We began with a nanobody of 113 residues, set against a DUF4259 domain-containing protein from Intrasporangiaceae.

The target sequence: MGAWGTGPFQNDEALDFVAAVEEAGRSGRLGALGRPLEHVVRSGDYLIAPDVTEAVAAAGVVGAVLNPTESAGEPGLPEWAAQVPPERLDNELVELARRALRRALQPHDNEAYELWAEAGADAQWQDDVRRVLGWLGDRDD

The starting nanobody: QVQLVESGGGLVQPGRSLRLSCAASGYTIGFYVVAWYRQAPGKQRELVASIFSDGTTNYADSVKGRFTISRDNGKNTVYLQMNSLKPEDTAVYYCNVVFSEYWGQGTQVTVSS

Predicted starting complex, target first:
């Protein structure tokens, strides 16, 4: 449908996705967040733009729950994210989010990257993806 | 039904100006990133300029300083002001809402030496 910025929630796909996660209810939210992350990480194929934007939005929610200070005021961040206790996010989900964002940063087989690059905004988009990765904290173990 | 219509193209002498319009219906383009692209015969489509909802703009190096992208949300329209036109600017110009399948039909700009 369209984008209005390069941030994790500044496109229609991201907003539709986070609305769907909210509708999954408290018991379904973690599974709903994990699906696009797992798809991006495990796919050996070309990633279409919705795959990547949903993964970045999912990682953005996970990151905002873990780091509400750094993510405060992020355009489009869903209000319900503040209601998720950080202890509900297991380490496997957080690591999956990190891996998904690292895949999103790779230009090859990545329609989201290609569309932003064609519009002259690939560097800005990648900076925003790295910013979300920072919300997740590291780590190296 | 979403429709983007480009207009304002034409045949002009080098050094002259044209203003292209991308008018939208069925869709509020003021919320979105909009880009102008151009394609000359036998060449790949290339970015000319883009404008974000916050007013941020990007320009191809070949048009920087000569072209200005702008929008008028009251008219649901994005513009491309093209000054100091050169024969190298000859192309079909297209507008597009970035991350969408919405494209205009294109408008021909011909700069004859």
């Amino acid at each position: 449908m369209g984008a209005w910025g390069t941030g994790p929630f500044q496109n229609d796909e991201a907003l539709d996705f986070v609305a769907a996660v909210e509708e999954a209810g408290r018991s379904g939210r973690l599974g709903a967040l994990g699906r696009p992350l797992e798809h991006v990480v495990r796919s050996g194929d070309y990633l279409i733009a919705p795959d990547v934007t949903e993964a970045v939005a999912a990682a953005g929610v996970v990151g905002a729950v873990l780091n509400p200070t750094e993510s405060a005021g992020e355009p489009g961040l869903p209000e319900w994210a503040a209601q998720v206790p950080p202890e509900r996010l297991d380490n496997e989900l957080v690591e999956l989010a990190r891996r998904a964002l690292r895949r999103a940063l790779q230009p090859h087989d990545n329609e989201a990257y290609e569309l932003w690059a064609e519009a002259g905004a690939d560097a800005q988009w990648q900076d925003d993806v790295r910013r979300v990765l920072g919300w997740l904290g590291d780590r190296d173990d | 039904q979403v429709q983007l219509v480009e207009s304002g193209g034409g045949l002009v002498q080098p050094g002259r100006s044209l203003r292209l319009s991308c008018a939208a219906s069925g869709y509020t383009i003021g919320f979105y990133v909009v880009a102008w692209y151009r394609q000359a015969p036998g060449k790949q489509r290339e970015l000319v300029a883009s404008i974000f909802s916050d007013g941020t703009t990007n320009y191809a190096d070949s048009v920087k300083g000569r072209f200005t992208i702008s929008r008028d949300n009251g008219k649901n329209t994005v513009y491309l002001q093209m000054n100091s036109l050169k024969p190298e600017d000859t192309a079909v110009y297209y507008c597009n809402v970035v991350f969408s399948e919405y494209w205009g039909q294109g408008t021909q700009v011909t700069v004859s030496s």

Nothing here was measured: every structure and every effect on binding was computed. Residues are numbered sequentially along each chain, without an antibody numbering scheme.

The binder straddled the target's N-terminal loop and a neighboring helical patch. From CDR1, Tyr32 lay along that loop and hydrogen-bonded to target Asp12, while Val33 paired its backbone with target Ala3. From CDR2, Ser50 and Ser53 bonded to the target backbone at Ala119 and Trp4, respectively, and Phe52 bridged loop and helix. From CDR3, Phe99 nestled among mostly nonpolar target residues, including Leu115 and Trp116. This design was our first parent, the best so far, on which swaps were made and against which they were judged.

## Design 1: Ser50Phe

Against this target, the Ser50Phe variant was predicted to be a far worse binder than the parent. The serine had hydrogen-bonded to the backbone of target Ala119. Phenylalanine has no hydroxyl and may have been too bulky, though no reliable pose emerged to show it.

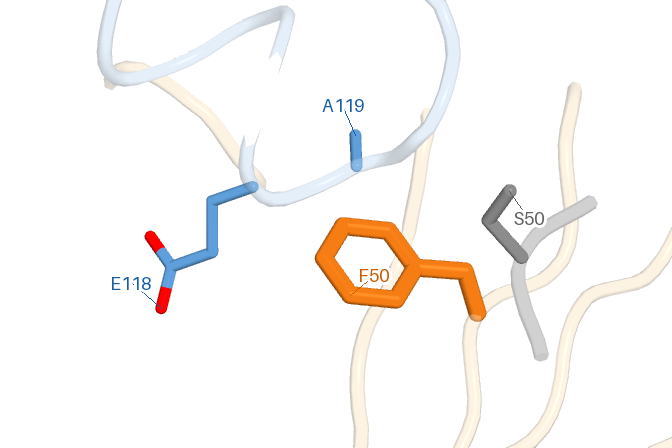
Ser50Phe is shown near target Glu118 and Ala119, with the old side chain gray, the new one orange and target residues blue. These views use one predicted model apiece and draw its polar contacts as dashes; a bond that most other predictions lack is treated as absent in the text.

## Design 2: Tyr32Arg and Phe99Gly

Relative to the parent, Tyr32Arg with Phe99Gly made the modelled interaction far weaker. Both aromatic rings had made broad contact with the target, and without them the binder could not be placed with confidence. Losing that surface presumably hurt, but we cannot apportion the damage.

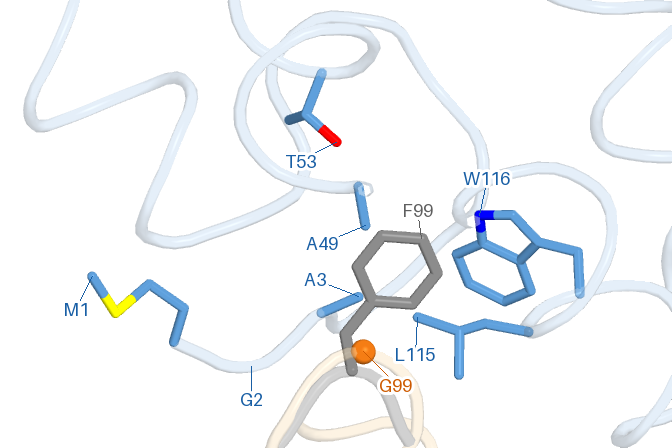
Phe99Gly is shown with target Ala49, Thr53, Leu115 and Trp116.

## Design 3: Tyr32Glu

Tyr32Glu was predicted to be highly detrimental to binding. The tyrosine had covered target Gly2, Ala3 and Trp4 and bonded to Asp12. The new pose was uncertain, but glutamate would remove the ring and bring a negative charge toward that aspartate.

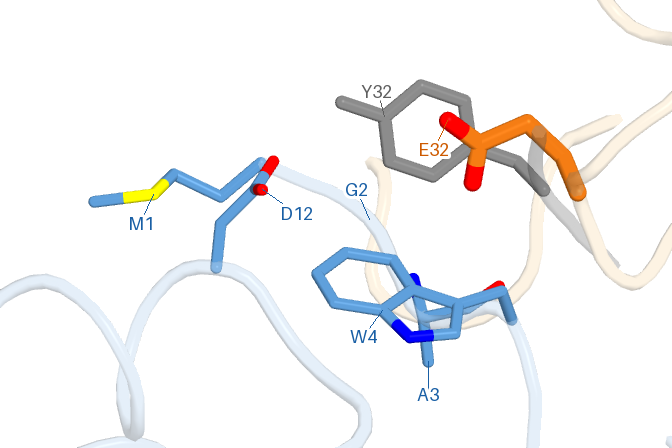
Tyr32Glu is shown with target Gly2, Ala3, Trp4 and Asp12.

## Design 4: Phe31Asn and Thr57Ser

Carrying Phe31Asn and Thr57Ser, the nanobody was expected to bind more strongly than the parent. Position 31, in CDR1, only grazed the target loop before and after, and position 57, in CDR2, made no lasting contact. Binder Tyr27 even lost its hydrogen bond to target Met1, so the contacts do not explain the gain. Both swaps went forward in the new parent.

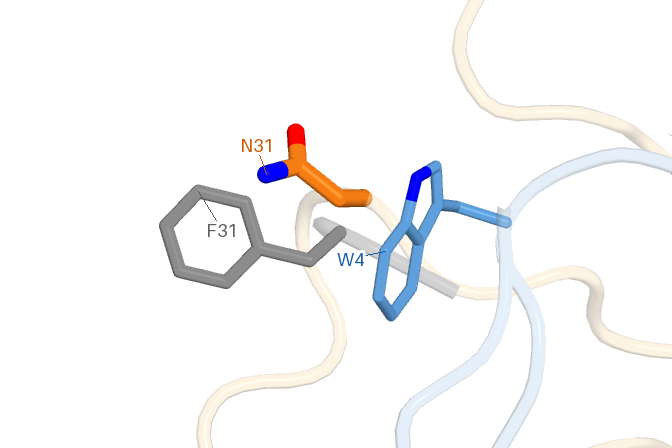
Phe31Asn is shown beside target Trp4.

## Design 5: Tyr32Phe and Phe99Lys

According to the model, Tyr32Phe with Phe99Lys severely impaired recognition of the target. Phe32 kept the loop contacts but lost target Asp12. Lys99 gained a hydrogen bond to target Thr53, yet left Ala112 and brought a charge into largely nonpolar surroundings. Either change could have been costly.

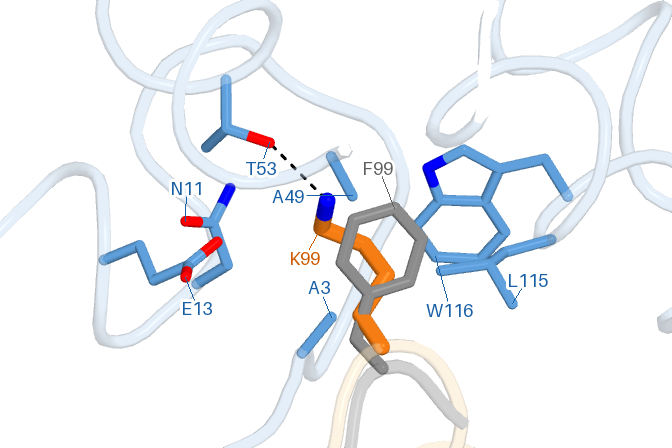
Phe99Lys is shown with target Asn11, Thr53, Leu115 and Trp116.

## Design 6: Val33Tyr and Phe99Ile

The variant with Val33Tyr and Phe99Ile was a worse predicted binder than the parent. Tyr33 kept the backbone bond but no longer rested against target Trp4, and Ile99 lost target Thr53 and Ala112. Binder Ser50 also lost its hydrogen bond, suggesting a disturbance that spread into CDR2.

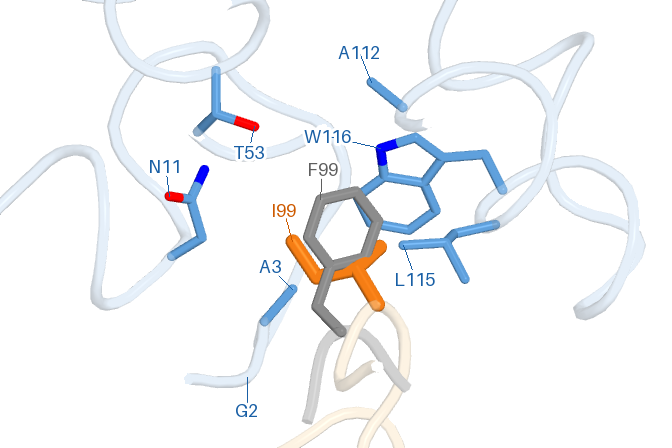
Phe99Ile is shown with target Thr53, Ala112, Leu115 and Trp116.

## Design 7: Val33Asn and Phe99Ile

Compared with the parent, Val33Asn with Phe99Ile made the computed interaction far weaker. The polar Asn33 gave up target Trp116, and Ile99 again missed Thr53 and Ala112. Binder Ser50 lost its bond, and binder Glu101 came near target Glu111, possibly adding repulsion.

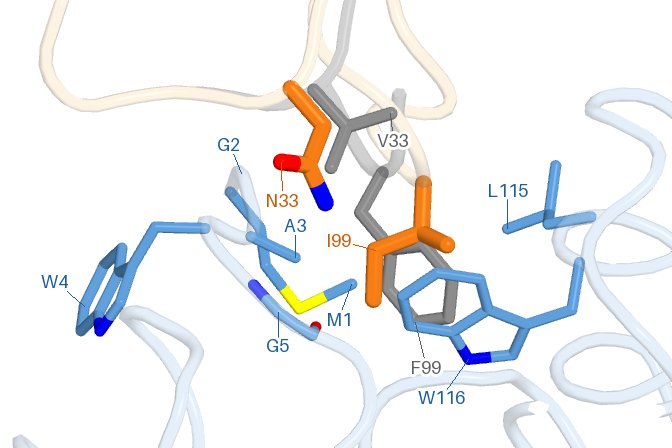
Phe99Ile and Val33Asn are shown with target Ala3, Trp4, Leu115 and Trp116.

## Design 8: Tyr27Phe and Asn58Ala

Together, Tyr27Phe and Asn58Ala were predicted to be very harmful to binding. Tyr27, in CDR1, had brushed target Met1 and Gly2, while Asn58, in CDR2, had brushed Ala119, Gly120 and Ala121. Neither replacement stayed in touch. These polar edge groups may have mattered, though such light contacts hardly explain so large a loss.

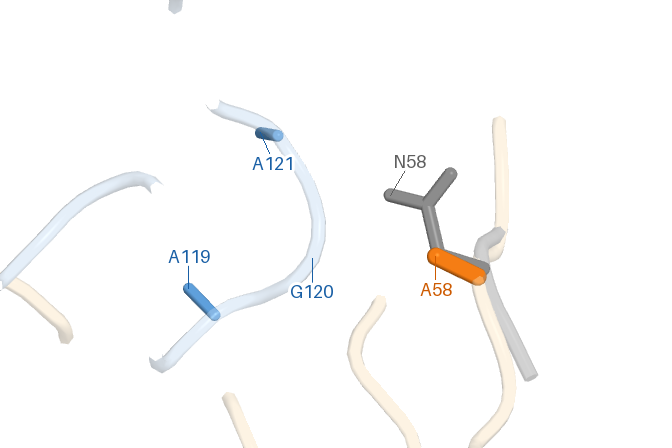
Asn58Ala is shown with target Ala119, Gly120 and Ala121.

## Design 9: Ile29Ser

With Ile29Ser, the nanobody was expected to bind about as well as the parent. Neither side chain at this CDR1 position engaged the target. Contacts shifted elsewhere, including loss of the salt bridge from binder Arg45 to target Glu118, with little apparent net effect. The swap was not kept.

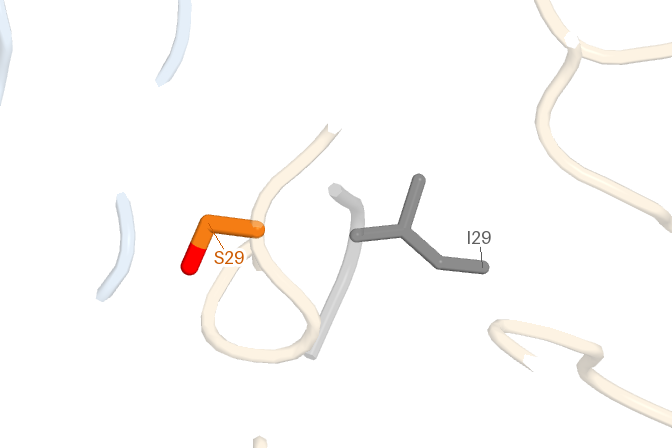
Ile29Ser is shown with the old binder laid onto the new pose and no target residue close enough to draw.

## Design 10: Tyr32Asn

In the model, Tyr32Asn greatly impaired recognition of the target. Asparagine found a hydrogen bond to the backbone of target Ala3, but surrendered the ring's packing and the bond to Asp12. Since asparagine is neutral, the earlier glutamate result probably reflected more than charge.

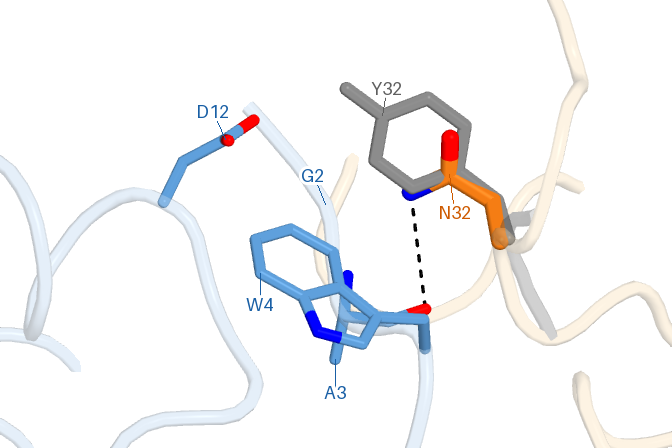
Tyr32Asn is shown with target Gly2, Ala3, Trp4 and Asp12.

## Design 11: Val33Ile and Val97Ser

The Val33Ile and Val97Ser variant was computed to be a worse binder than the parent. Ile33 added packing against target Ala3 and Gly5, while Ser97, in CDR3, lost a glancing contact with Gly2. Binder Tyr32, Phe52 and Phe99 each lost some packing, so the local gain may have come at their expense.

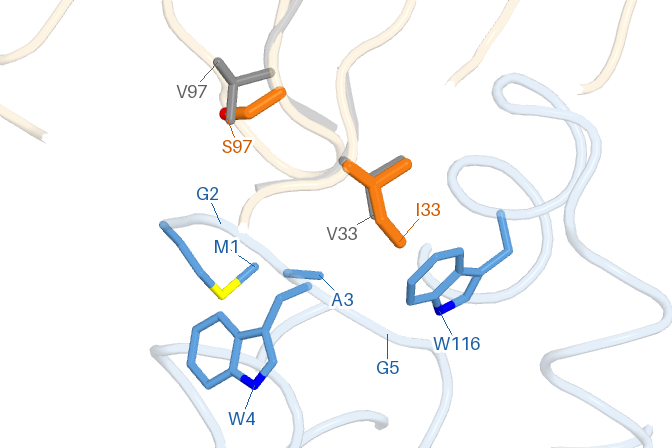
Val33Ile and Val97Ser are shown with target Gly2, Ala3, Trp4, Gly5 and Trp116.

## Design 12: Ser50Leu

Relative to the parent, Ser50Leu weakened the predicted interaction. Leucine merely skimmed target Ala119, where serine had made a hydrogen bond, and binder Val33 and Phe52 both came away from target Trp116. Taken with the phenylalanine result, this suggested a site suited to a small polar side chain.

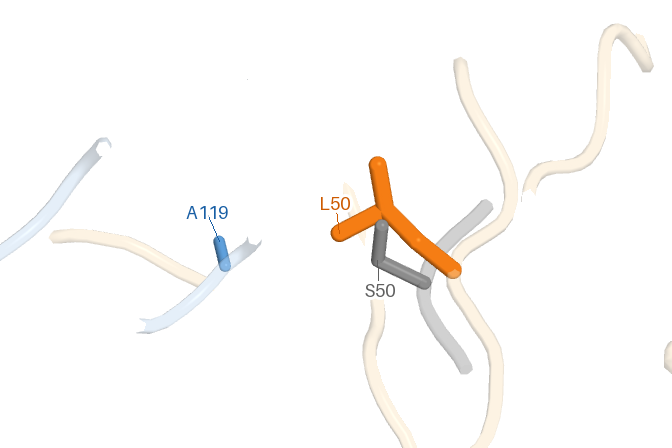
Ser50Leu is shown beside target Ala119.

## Design 13: Phe52Leu and Glu101Asn

Phe52Leu with Glu101Asn was predicted to benefit binding. Phe52 had pressed against target Gly5, Thr6, Trp116 and Ala121, whereas leucine made only light contacts. Position 101, in CDR3, had no stable contact either way. Removing a negative charge might suit this acidic target, but the contacts offer no clear explanation, and neither swap was tried alone. This became the parent.

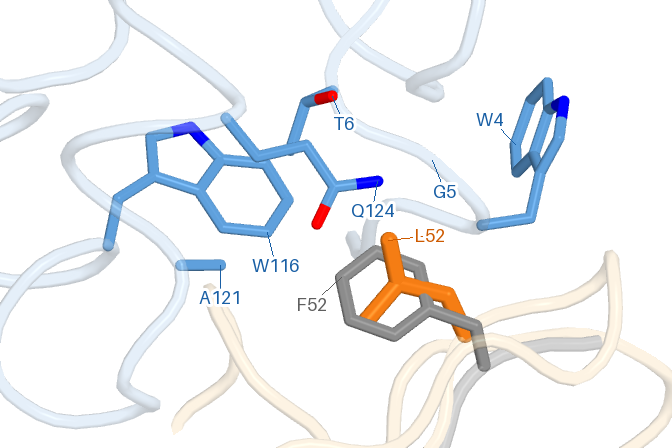
Phe52Leu is shown with target Gly5, Thr6, Trp116, Ala121 and Gln124.

## Design 14: Asn31Trp and Phe99Tyr

Carrying Asn31Trp and Phe99Tyr, the nanobody was modelled as a far weaker binder than the parent. Trp31 remained marginal despite its size. Tyr99 hydrogen-bonded to target Thr53 but lost Ala49 and Ala112. Its hydroxyl may have displaced the ring from that nonpolar patch, although the tryptophan could share the blame.

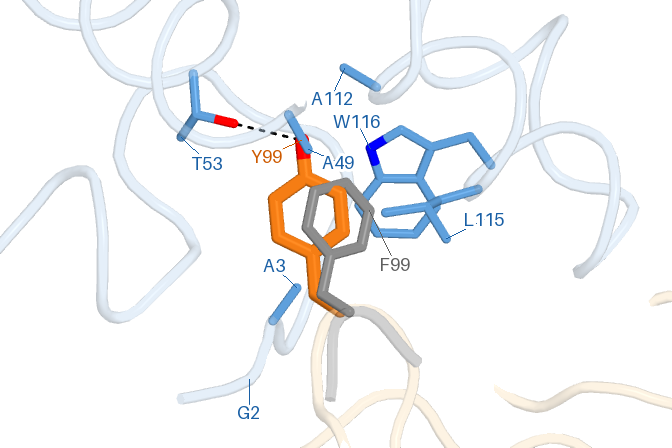
Phe99Tyr is shown with target Ala49, Thr53, Ala112, Leu115 and Trp116.

## Design 15: Val33Gly and Leu52Ile

Per the model, Val33Gly with Leu52Ile impaired recognition. Gly33 preserved the backbone bond to target Ala3 but had no side chain to lay against Trp4 and Trp116. Ile52 touched the target lightly, as leucine had, so the missing valine seemed the likelier cause.

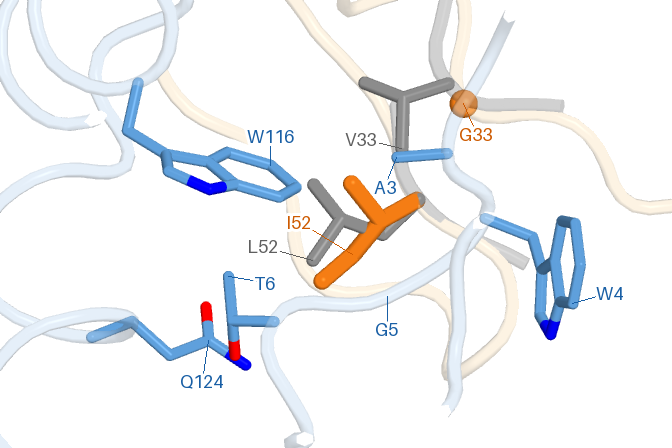
Val33Gly and Leu52Ile are shown with target Ala3, Trp4, Trp116 and Gln124.

## Design 16: Ser53Gly

The Ser53Gly variant was predicted to be a better binder than the parent. Glycine gave up serine's side-chain hydrogen bond and packing with target Trp4, while keeping the bond between their backbones. Lost contacts do not explain a gain, but glycine's flexibility may have let CDR2 hold that bond with less strain. The swap was carried forward.

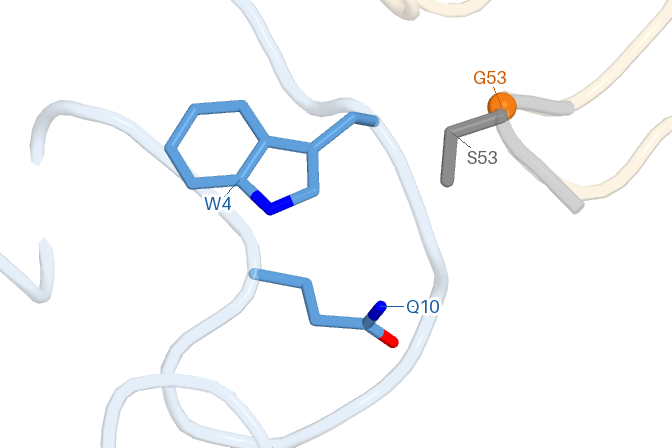
Ser53Gly is shown with target Trp4 and Gln10.

## Design 17: Asn31Leu and Leu52Asn

Compared with the parent, Asn31Leu with Leu52Asn made the modelled interaction far weaker. Position 31 still only grazed target Ala3 and Trp4, while Asn52 traded several light contacts for a hydrogen bond to target Gln124. That bond may not have repaid the cost of stripping water from an amide, but the contacts leave the size of the loss unexplained.

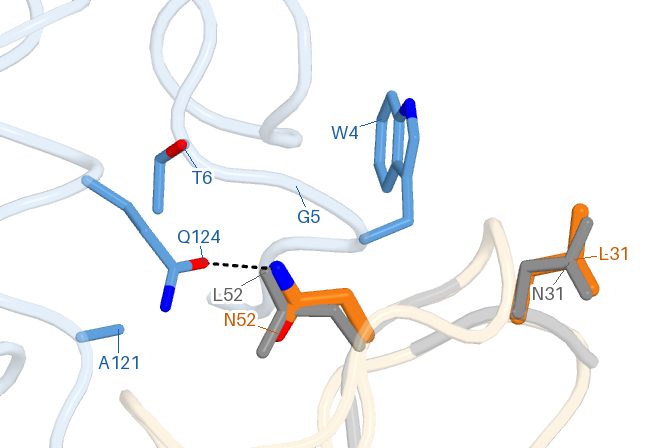
Leu52Asn and Asn31Leu are shown with target Trp4, Thr6, Ala121 and Gln124.

## What this target wants

The best design overall was design 16, carrying Phe31Asn, Phe52Leu, Ser53Gly, Thr57Ser and Glu101Asn. It was predicted to bind far better than the start, with a confidently modelled interface.

Its sequence: QVQLVESGGGLVQPGRSLRLSCAASGYTIGNYVVAWYRQAPGKQRELVASILGDGTSNYADSVKGRFTISRDNGKNTVYLQMNSLKPEDTAVYYCNVVFSNYWGQGTQVTVSS

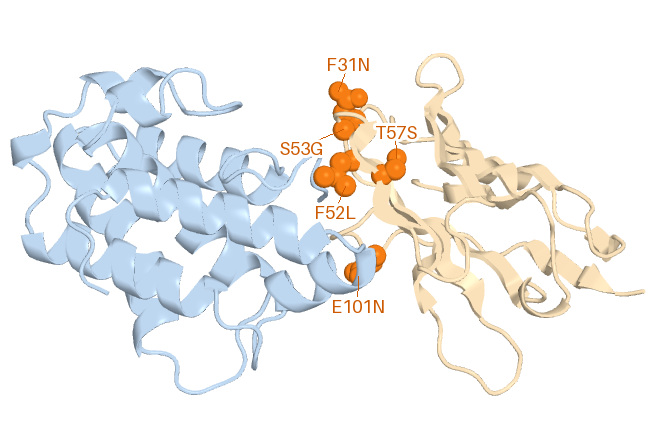
The final complex is shown with the target pale blue, the binder pale orange and the side chains that differ from the start as orange spheres.

So what should we take away? The predictions favor keeping a core of binder Tyr32, Val33, Ser50 and Phe99. Position 32 wants a ring along the target's N-terminal loop, apparently with a hydroxyl for Asp12. Position 50 wants a small hydrogen-bond donor for the backbone of target Ala119. Position 33 seems to want a compact nonpolar side chain against target Trp4 and Trp116, and position 99 a plain aromatic ring among target Ala49, Ala112, Leu115 and Trp116, though those two were only ever changed alongside other positions.

Around that core, the predictions favor glycine at 53 and, as pairs, Asn31 with Ser57 and Leu52 with Asn101. They argue against bulk at 50, against losing the ring at 32 or 99, and against stripping the polar groups from 27 and 58 together. They also warn against trading nonpolar contact for a new hydrogen bond: designs that did so at 32, 52 or 99 were all predicted to bind far worse.